# Side-chain swaps in a minibinder against an Alicyclobacillus DUF4406 domain-containing protein

Target sequence: MRIYLSGPMSGLPNFNREQFHAVANELCSRGFDVFNPAEQRVPGDDWALYMRQDICWLTVSDMVVLLPGWETSRGAMIETFLASVLNIPIYIWSWTDGQIFPAEIDIQSVLKSLGTSMGSFRVPEMLLEGEQP

Starting binder: QEEEEKADEELLALAVDLLLQFFKRPDEFVPYAARRLDEFLKRNGGHFGPILEAILDAAKEVKNDEELLAFVIFLARVIFRYIRRRRRRRRRRR

Predicted starting complex, target first:
């Protein structure tokens, strides 16, 4: 079972690596295979290249675990949007309980936080039938 | 087949680029996506033809923010689910 770990990095001390590593180590000790974005490096420290690499790993993950503070992170919001669209289960890490809990993500709220307008959504049914979960 | 894997990796890179472009410049997204998908279709043609042509046709119908979101969700589901299924199968060889 592979976990994609998602959370805030930019603007935090040491890019929040301590939190990422602590949670990744704990989940690994429980038998999960964890992709930890805080261990990644890309040429020039380009945010878009980080996101491209991270999203590639997200596409092969079985679940996403959100760290506290994810709501303030543009990257975590984009990853949450993609996971929701792909029906990848999303969980939230709780430091109080030392556990992950299922999250219900409202895609409209995620898009609002990313600065995009939202309205009624309708996709022609014939297009949905070609891509079943 | 090595050619199929290369095309799949190019499609994944394109899909990520489109997703990031949507969140960066949603007002320019549709013409950008149409251009990039058309270029990809010309290079990788018949394998992706019917699906990408359906996506390009859907792009022409986007007239407002609600239809833009519907298009982005559809695009993400078509492309990323396809790639996710193929990459999960290939995980066993690593």
């Amino acid at each position: 079972m592979r976990i994609y770990l998602s959370g805030p990095m930019s603007g935090l001390p040491n890019f929040n690596r301590e939190q990422f590593h602590a949670v990744a180590n704990e989940l690994c000790s429980r038998g999960f295979d964890v992709f930890n974005p805080a261990e990644q490096r890309v040429p020039g420290d380009d945010w878009a290249l980080y996101m491209r690499q991270d999203i590639c790993w997200l596409t092969v993950s079985d679940m996403v675990v959100l760290l506290p503070g994810w709501e303030t992170s543009r990257g975590a919001m984009i990853e949450t949007f993609l996971a929701s669209v792909l029906n990848i289960p999303i969980y939230i890490w709780s430091w109080t309980d030392g556990q992950i809990f299922p999250a219900e993500i409202d895609i409209q709220s995620v898009l609002k936080s990313l600065g995009t307008s939202m309205g009624s959504f309708r996709v022609p049914e014939m297009l949905l039938e070609g891509e079943q979960p | 087949q090595e050619e199929e894997e290369k095309a799949d990796e190019e499609l994944l890179a394109l899909a990520v680029d489109l997703l990031l472009q949507f969140f960066k410049r949603p007002d320019e997204f549709v013409p950008y996506a149409a251009r990039r998908l058309d270029e990809f279709l010309k290079r990788n043609g018949g394998h992706f033809g019917p699906i990408l042509e359906a996506i390009l046709d859907a792009a022409k119908e986007v007239k407002n923010d609600e239809e833009l979101l519907a298009f982005v969700i559809f695009l993400a589901r078509v492309i990323f689910r396809y790639i996710r299924r193929r990459r999960r199968r290939r995980r066993r060889r690593r």

All structures and binding outcomes here are computed, and none has been checked by experiment.

## Round 1: R85K

Binder R85, in helix 4, has no steady target contact. The predicted verdict on R85K is an improved binder, and it becomes the baseline. The lysine only grazes target E131 and P133, too little to explain the gain.

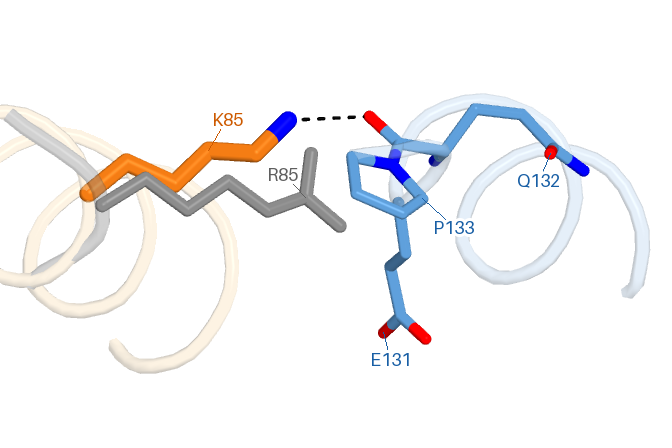
R85K near target E131 and P133, with the old side chain gray, the new one orange and target residues blue. Only one of the repeated predictions is pictured each time, with dashes for its possible hydrogen bonds; the text follows the consensus of the predictions, so the two can differ.

## Round 2: L12I, A76K, R81V, R84K

Binder L12 rests on target C56, and A76 brushes target V85 and L86. Binder R81 hydrogen-bonds to the target's V85 backbone, and R84 to its T59 and S61 backbone while lying against I88. Carrying these swaps, the modelled complex appears far less stable than the baseline, which stays. No reliable pose emerges, and blame cannot be assigned to one swap.

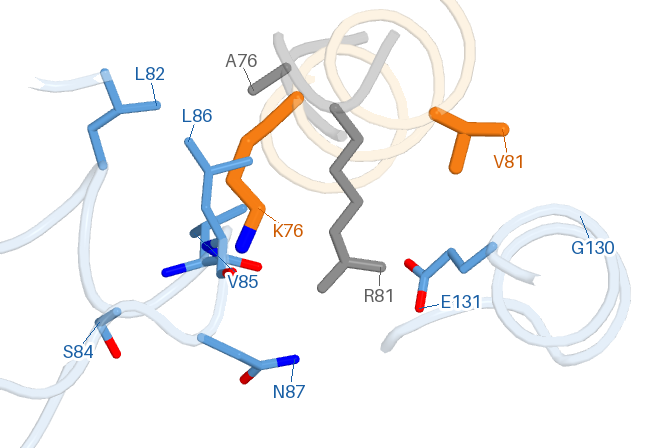
A76K and R81V overlaid on the baseline pose, near target V85 and L86.

## Round 3: R84H

Binder R84, in helix 4, bonds to the backbone of target T59 and S61 and leans on I88. For predicted binding, R84H is strongly detrimental, and it is dropped. The binder has no dependable placement. Histidine probably lacks the reach and multiple hydrogen-bond donors that let arginine bridge those backbone groups.

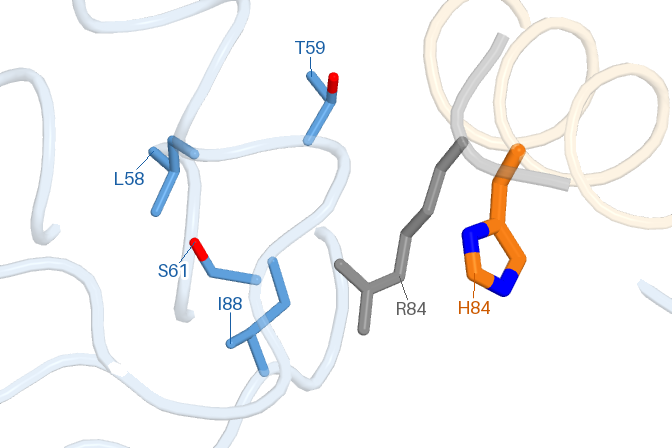
R84H overlaid on the baseline pose, near target T59, S61 and I88.

## Round 4: F80V

Binder F80, in helix 4, sits among target I55, T59, L82 and L86. If F80V were made, binding would be expected to suffer badly, so F80 stays. No convincing pose is found. Valine is hydrophobic too, but likely far too small to span this patch.

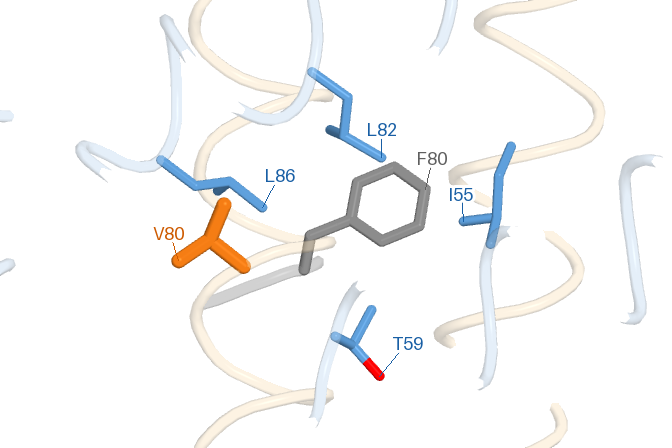
F80V overlaid on the baseline pose, among target I55, T59, L82 and L86.

## Round 5: F22S, I73F, R81V, R91Q

Binder F22 lies on target T116 and M118, I73 lies on target F81 and V85, and R81 bonds to the target's V85 backbone. Binder R91 forms a salt bridge with target D62, close to the like-charged R2. The computed verdict is a severely impaired binder, and the baseline holds. The pose is uncertain, and the effects of the altered packing and lost arginines cannot be separated.

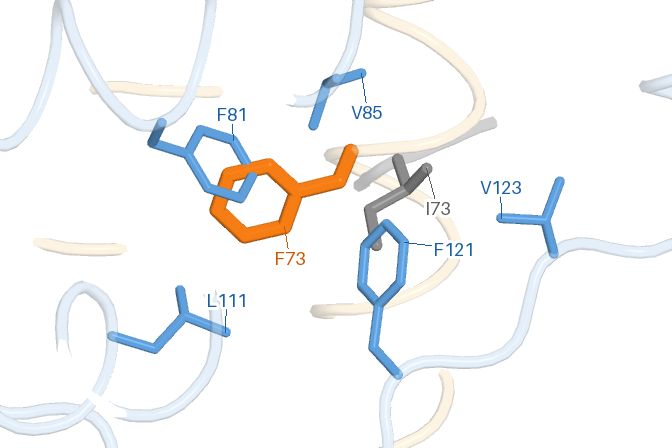
I73F overlaid on the baseline pose, near target F81, V85 and L111.

## Round 6: R81L

Binder R81, in helix 4, donates a hydrogen bond to the backbone of target V85. With R81L, the predicted complex looks much less stable, and the swap is discarded. No trustworthy pose results. Leucine's side chain cannot make that bond, and neither can the valine of rounds 2 and 5, suggesting that a polar tip matters here.

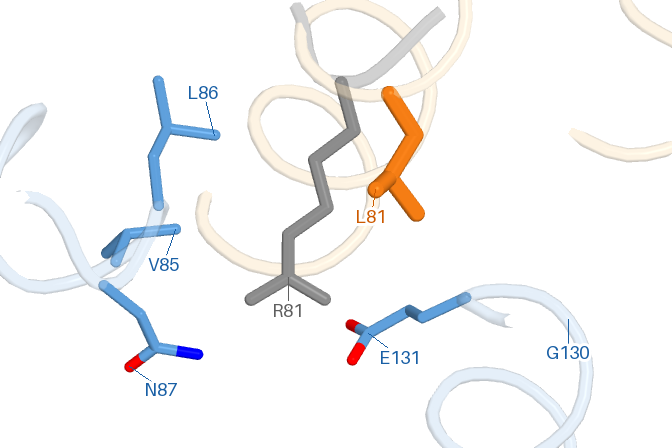
R81L overlaid on the baseline pose, near target V85, L86 and N87.

## Round 7: L12D, A13M, L20V, R84F

In helix 1, binder L12 touches target C56, A13 touches R52, and L20 touches W47, A48 and M51. Binder R84 holds the target backbone at T59 and S61. As far as predicted binding goes, this set is highly detrimental, and none of it is kept. The model cannot place the binder reliably. Losing R84 is a plausible cause, given round 3, though the helix 1 swaps may contribute.

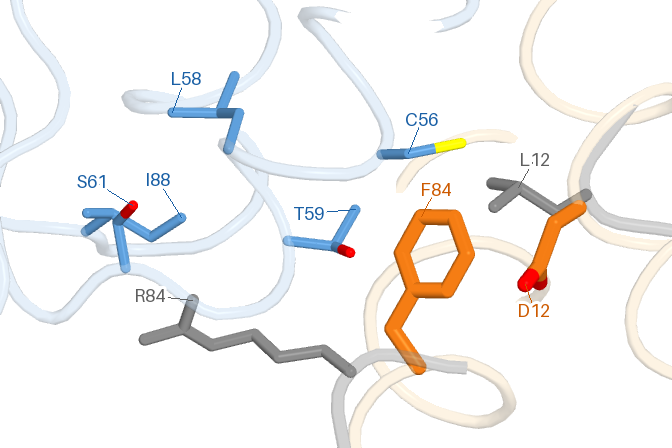
R84F and L12D overlaid on the baseline pose, near target C56, T59 and S61.

## Round 8: L12Y, D65L, R87K, R91K

Binder L12 contacts target C56, and D65 contacts M118. Binder R87 bonds to the target's C56 backbone and rests on V60, while R91 pairs with target D62 near R2. Making these swaps is predicted to compromise binding severely, so the baseline stands. No firm pose emerges. The lysines preserve charge but not arginine's bonding geometry, although the tyrosine or leucine could equally be responsible.

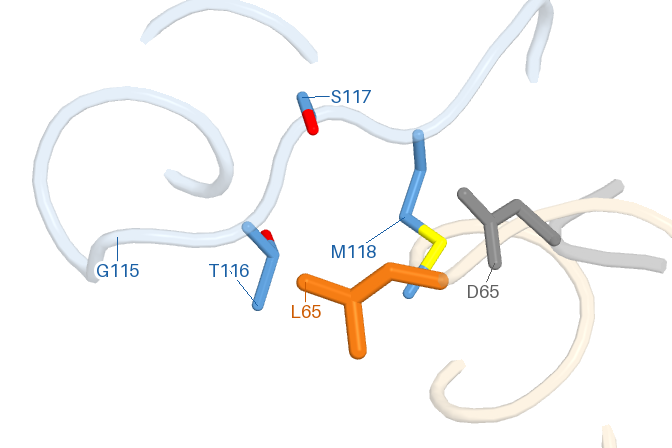
D65L overlaid on the baseline pose, near target T116, S117 and M118.

## Round 9: L69N

Binder L69, in helix 4, packs against target L111 and F121. The modelled verdict on L69N is a better binder, and it becomes the baseline. Asparagine still touches target L111 and adds a hydrogen bond to T116. The pose shifts, bringing binder F23, P26 and D27 onto target T116, S117 and M118 respectively, while binder I73 leaves target V85. A small polar side chain seems to help the binder settle against this loop.

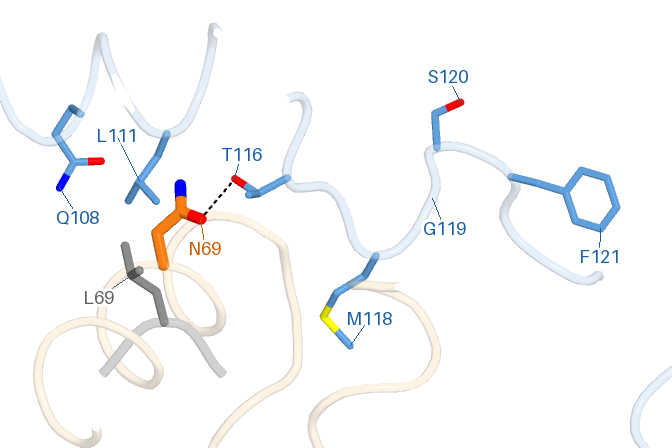
L69N near target L111, T116 and F121.

## Round 10: E53Q

Binder E53, in helix 3, makes no lasting target contact. Carrying E53Q, the computed complex appears about as stable as the baseline, which is retained. Glutamine also stays clear of the target, so this charge probably matters little.

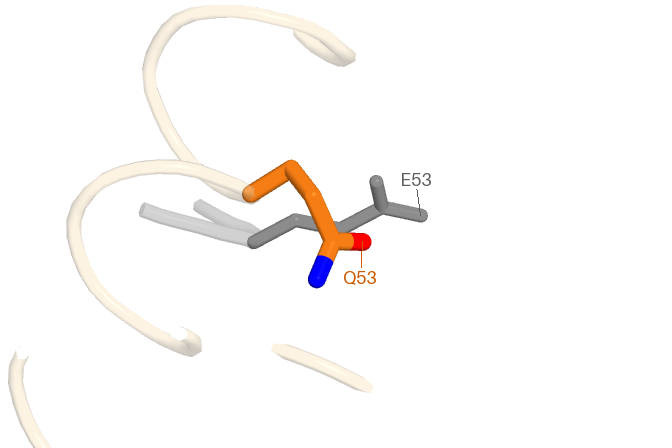
E53Q, with no target residue close enough to draw.

## Round 11: D17E, D27Y, I73R, A76S

Binder D17 forms a salt bridge with target R52, and D27 touches M118. Binder I73 packs against target F81, I107 and L111, and A76 against F81. For modelled binding, the combination is very harmful and is set aside. E17 and Y27 find no steady partners, while R73 and S76 touch only target F81. The pose moves, and binder P26 and D65 lose target S117. The broken salt bridge and a charge on a hydrophobic patch are plausible causes, but neither is isolated.

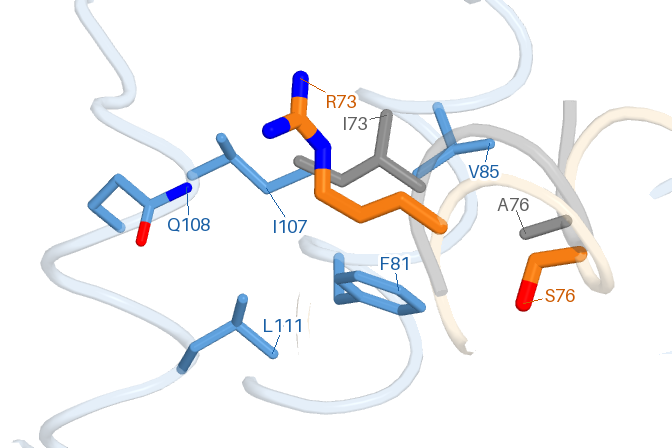
I73R and A76S near target F81, I107 and L111.

## Round 12: N64I

Binder N64, in the loop before helix 4, only skims target M118. If N64I were made, predicted binding would be much weaker, so N64 stays. Isoleucine finds no steady contact, and the pose shifts. Binder E67 gains target F121, and N69 adds contacts with T116 and S117, but the loop contacts that F23, P26 and D27 gained in round 9 disappear. Asparagine may support a binder loop shape that branched isoleucine disfavors.

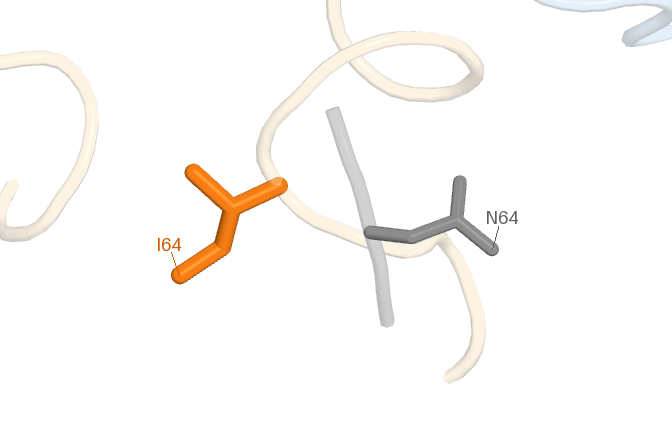
N64I with the old binder overlaid on the new pose, and no target residue close enough to draw.

## Round 13: A13Q, V16I, V30L, D38R

In helix 1, binder A13 grazes target R52, and V16 rests on R52 and I55. Binder V30 and D38, in helix 2, have no steady target contacts. The predicted verdict is an improved binder, and all four swaps enter the baseline.

Q13 packs against and hydrogen-bonds to target R52, while I16 keeps valine's partners. L30 reaches target F121 and V123, and R38 bonds to the target's L127 backbone. Binder R87 gains a bond to the target's C56 backbone, while D27 loses M118. Longer side chains appear to widen the interface, though no single swap can take the credit.

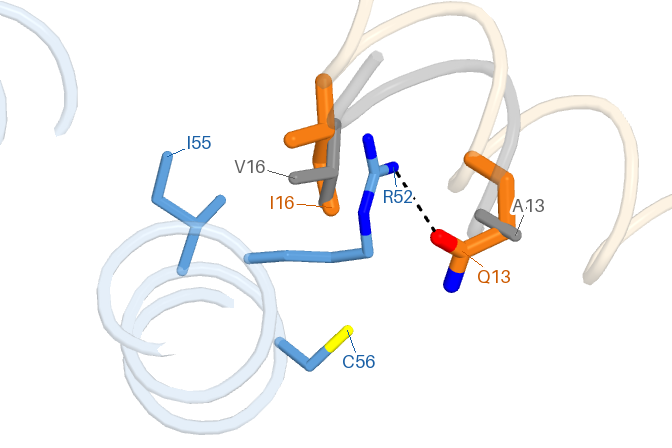
V16I and A13Q near target R52, I55 and C56.

## Round 14: L20V

Binder L20, in helix 1, packs against target M51. Carrying L20V, the modelled complex appears far less stable, and leucine is kept. Valine only brushes target A48, M51 and R52. Binder L12 loses target C56, L19 loses I78, and Q13 loses its backbone bond to R52. The shorter side chain probably loosens helix 1, and new helix 4 contacts with target F81 and V85 do not compensate.

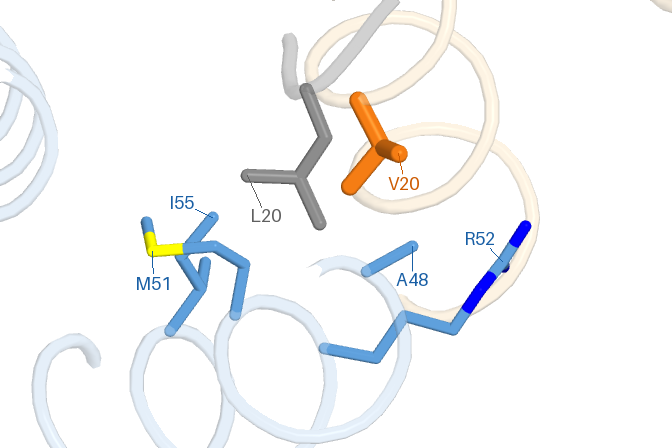
L20V near target A48, M51 and R52.

## Round 15: F80M

Binder F80 spans target I55, T59, L82 and L86. As far as predicted binding goes, F80M is strongly detrimental and is not adopted. Methionine keeps only target L86. The pose shifts, and despite some new contacts, binder Q13, F23 and D65 lose links to target R52, T116 and S117 respectively. Together with F80V, this suggests that the site needs a broad ring as well as hydrophobicity.

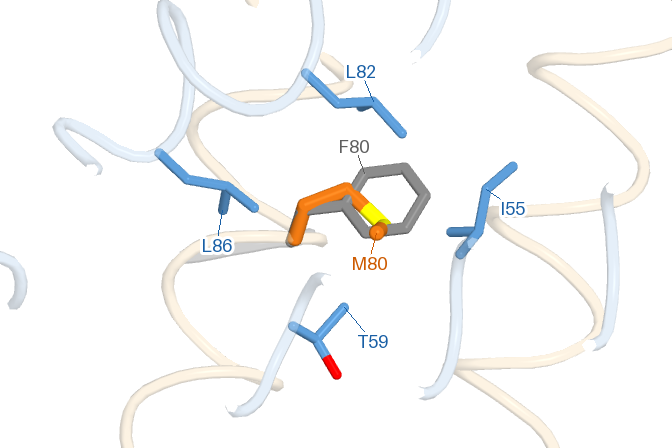
F80M with the old binder overlaid on the new pose, near target I55, T59, L82 and L86.

## Round 16: K60R

Binder K60, in helix 3, lies against target L128. If K60R were made, binding is predicted to be essentially unchanged, so the baseline stays. Arginine makes the same contact, and either long side chain seems adequate.

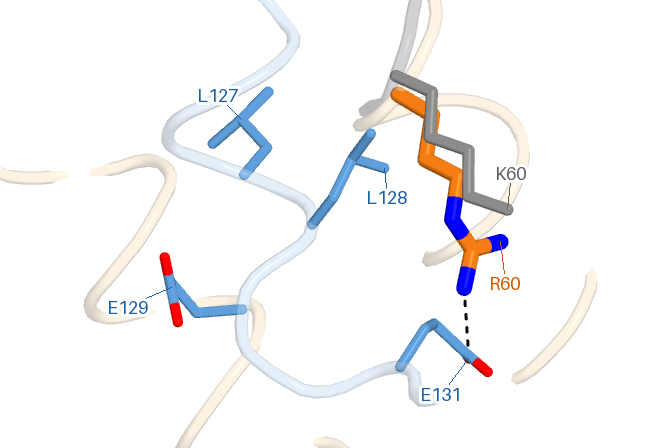
K60R near target L127, L128 and E129.

## The resulting design

The best design comes from round 13 and carries A13Q, V16I, V30L, D38R, L69N and R85K. It is predicted to bind far better than the starting binder, with a confidently modelled interface.

Final binder: QEEEEKADEELLQLAIDLLLQFFKRPDEFLPYAARRLREFLKRNGGHFGPILEAILDAAKEVKNDEELNAFVIFLARVIFRYIRKRRRRRRRRR

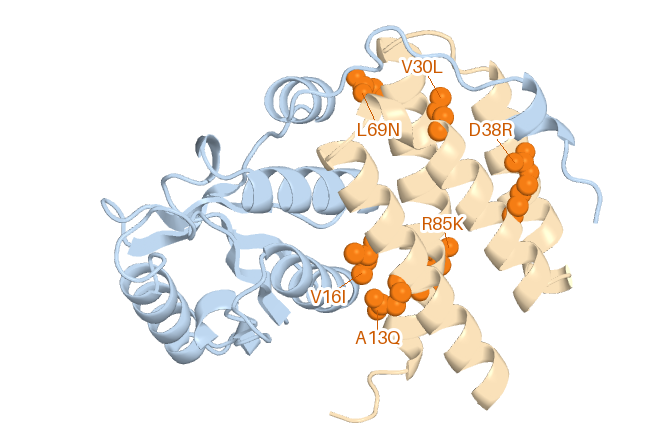
The final complex, with the target pale blue, the binder pale orange and side chains that differ from the start as orange spheres.

## What this target wants

The predictions favor a hydrophobic core supplied by binder helices 1 and 4. It needs an aromatic ring at F80, against target I55, T59, L82 and L86, and leucine's reach at L20, against target M51. Binder L19, F23 and I73 cover the surface around target F81, though none is tested alone.

Beside that core, the predictions favor arginines in helix 4: R84 for the target backbone at T59 and S61, and R81 near target V85 and L86. At the target's T116 loop, they favor polar N69 over leucine, with N64 left in place. Binder Q13 and D17 at target R52, L30 at F121 and V123, and R38 at L127 extend the modelled interface, but their individual value is unresolved.

The swaps to avoid, on these predictions, are those that shrink L20, remove the F80 ring, strip the arginine from position 81 or 84, or put isoleucine at 64. Binder positions 53 and 60 appear to tolerate conservative changes.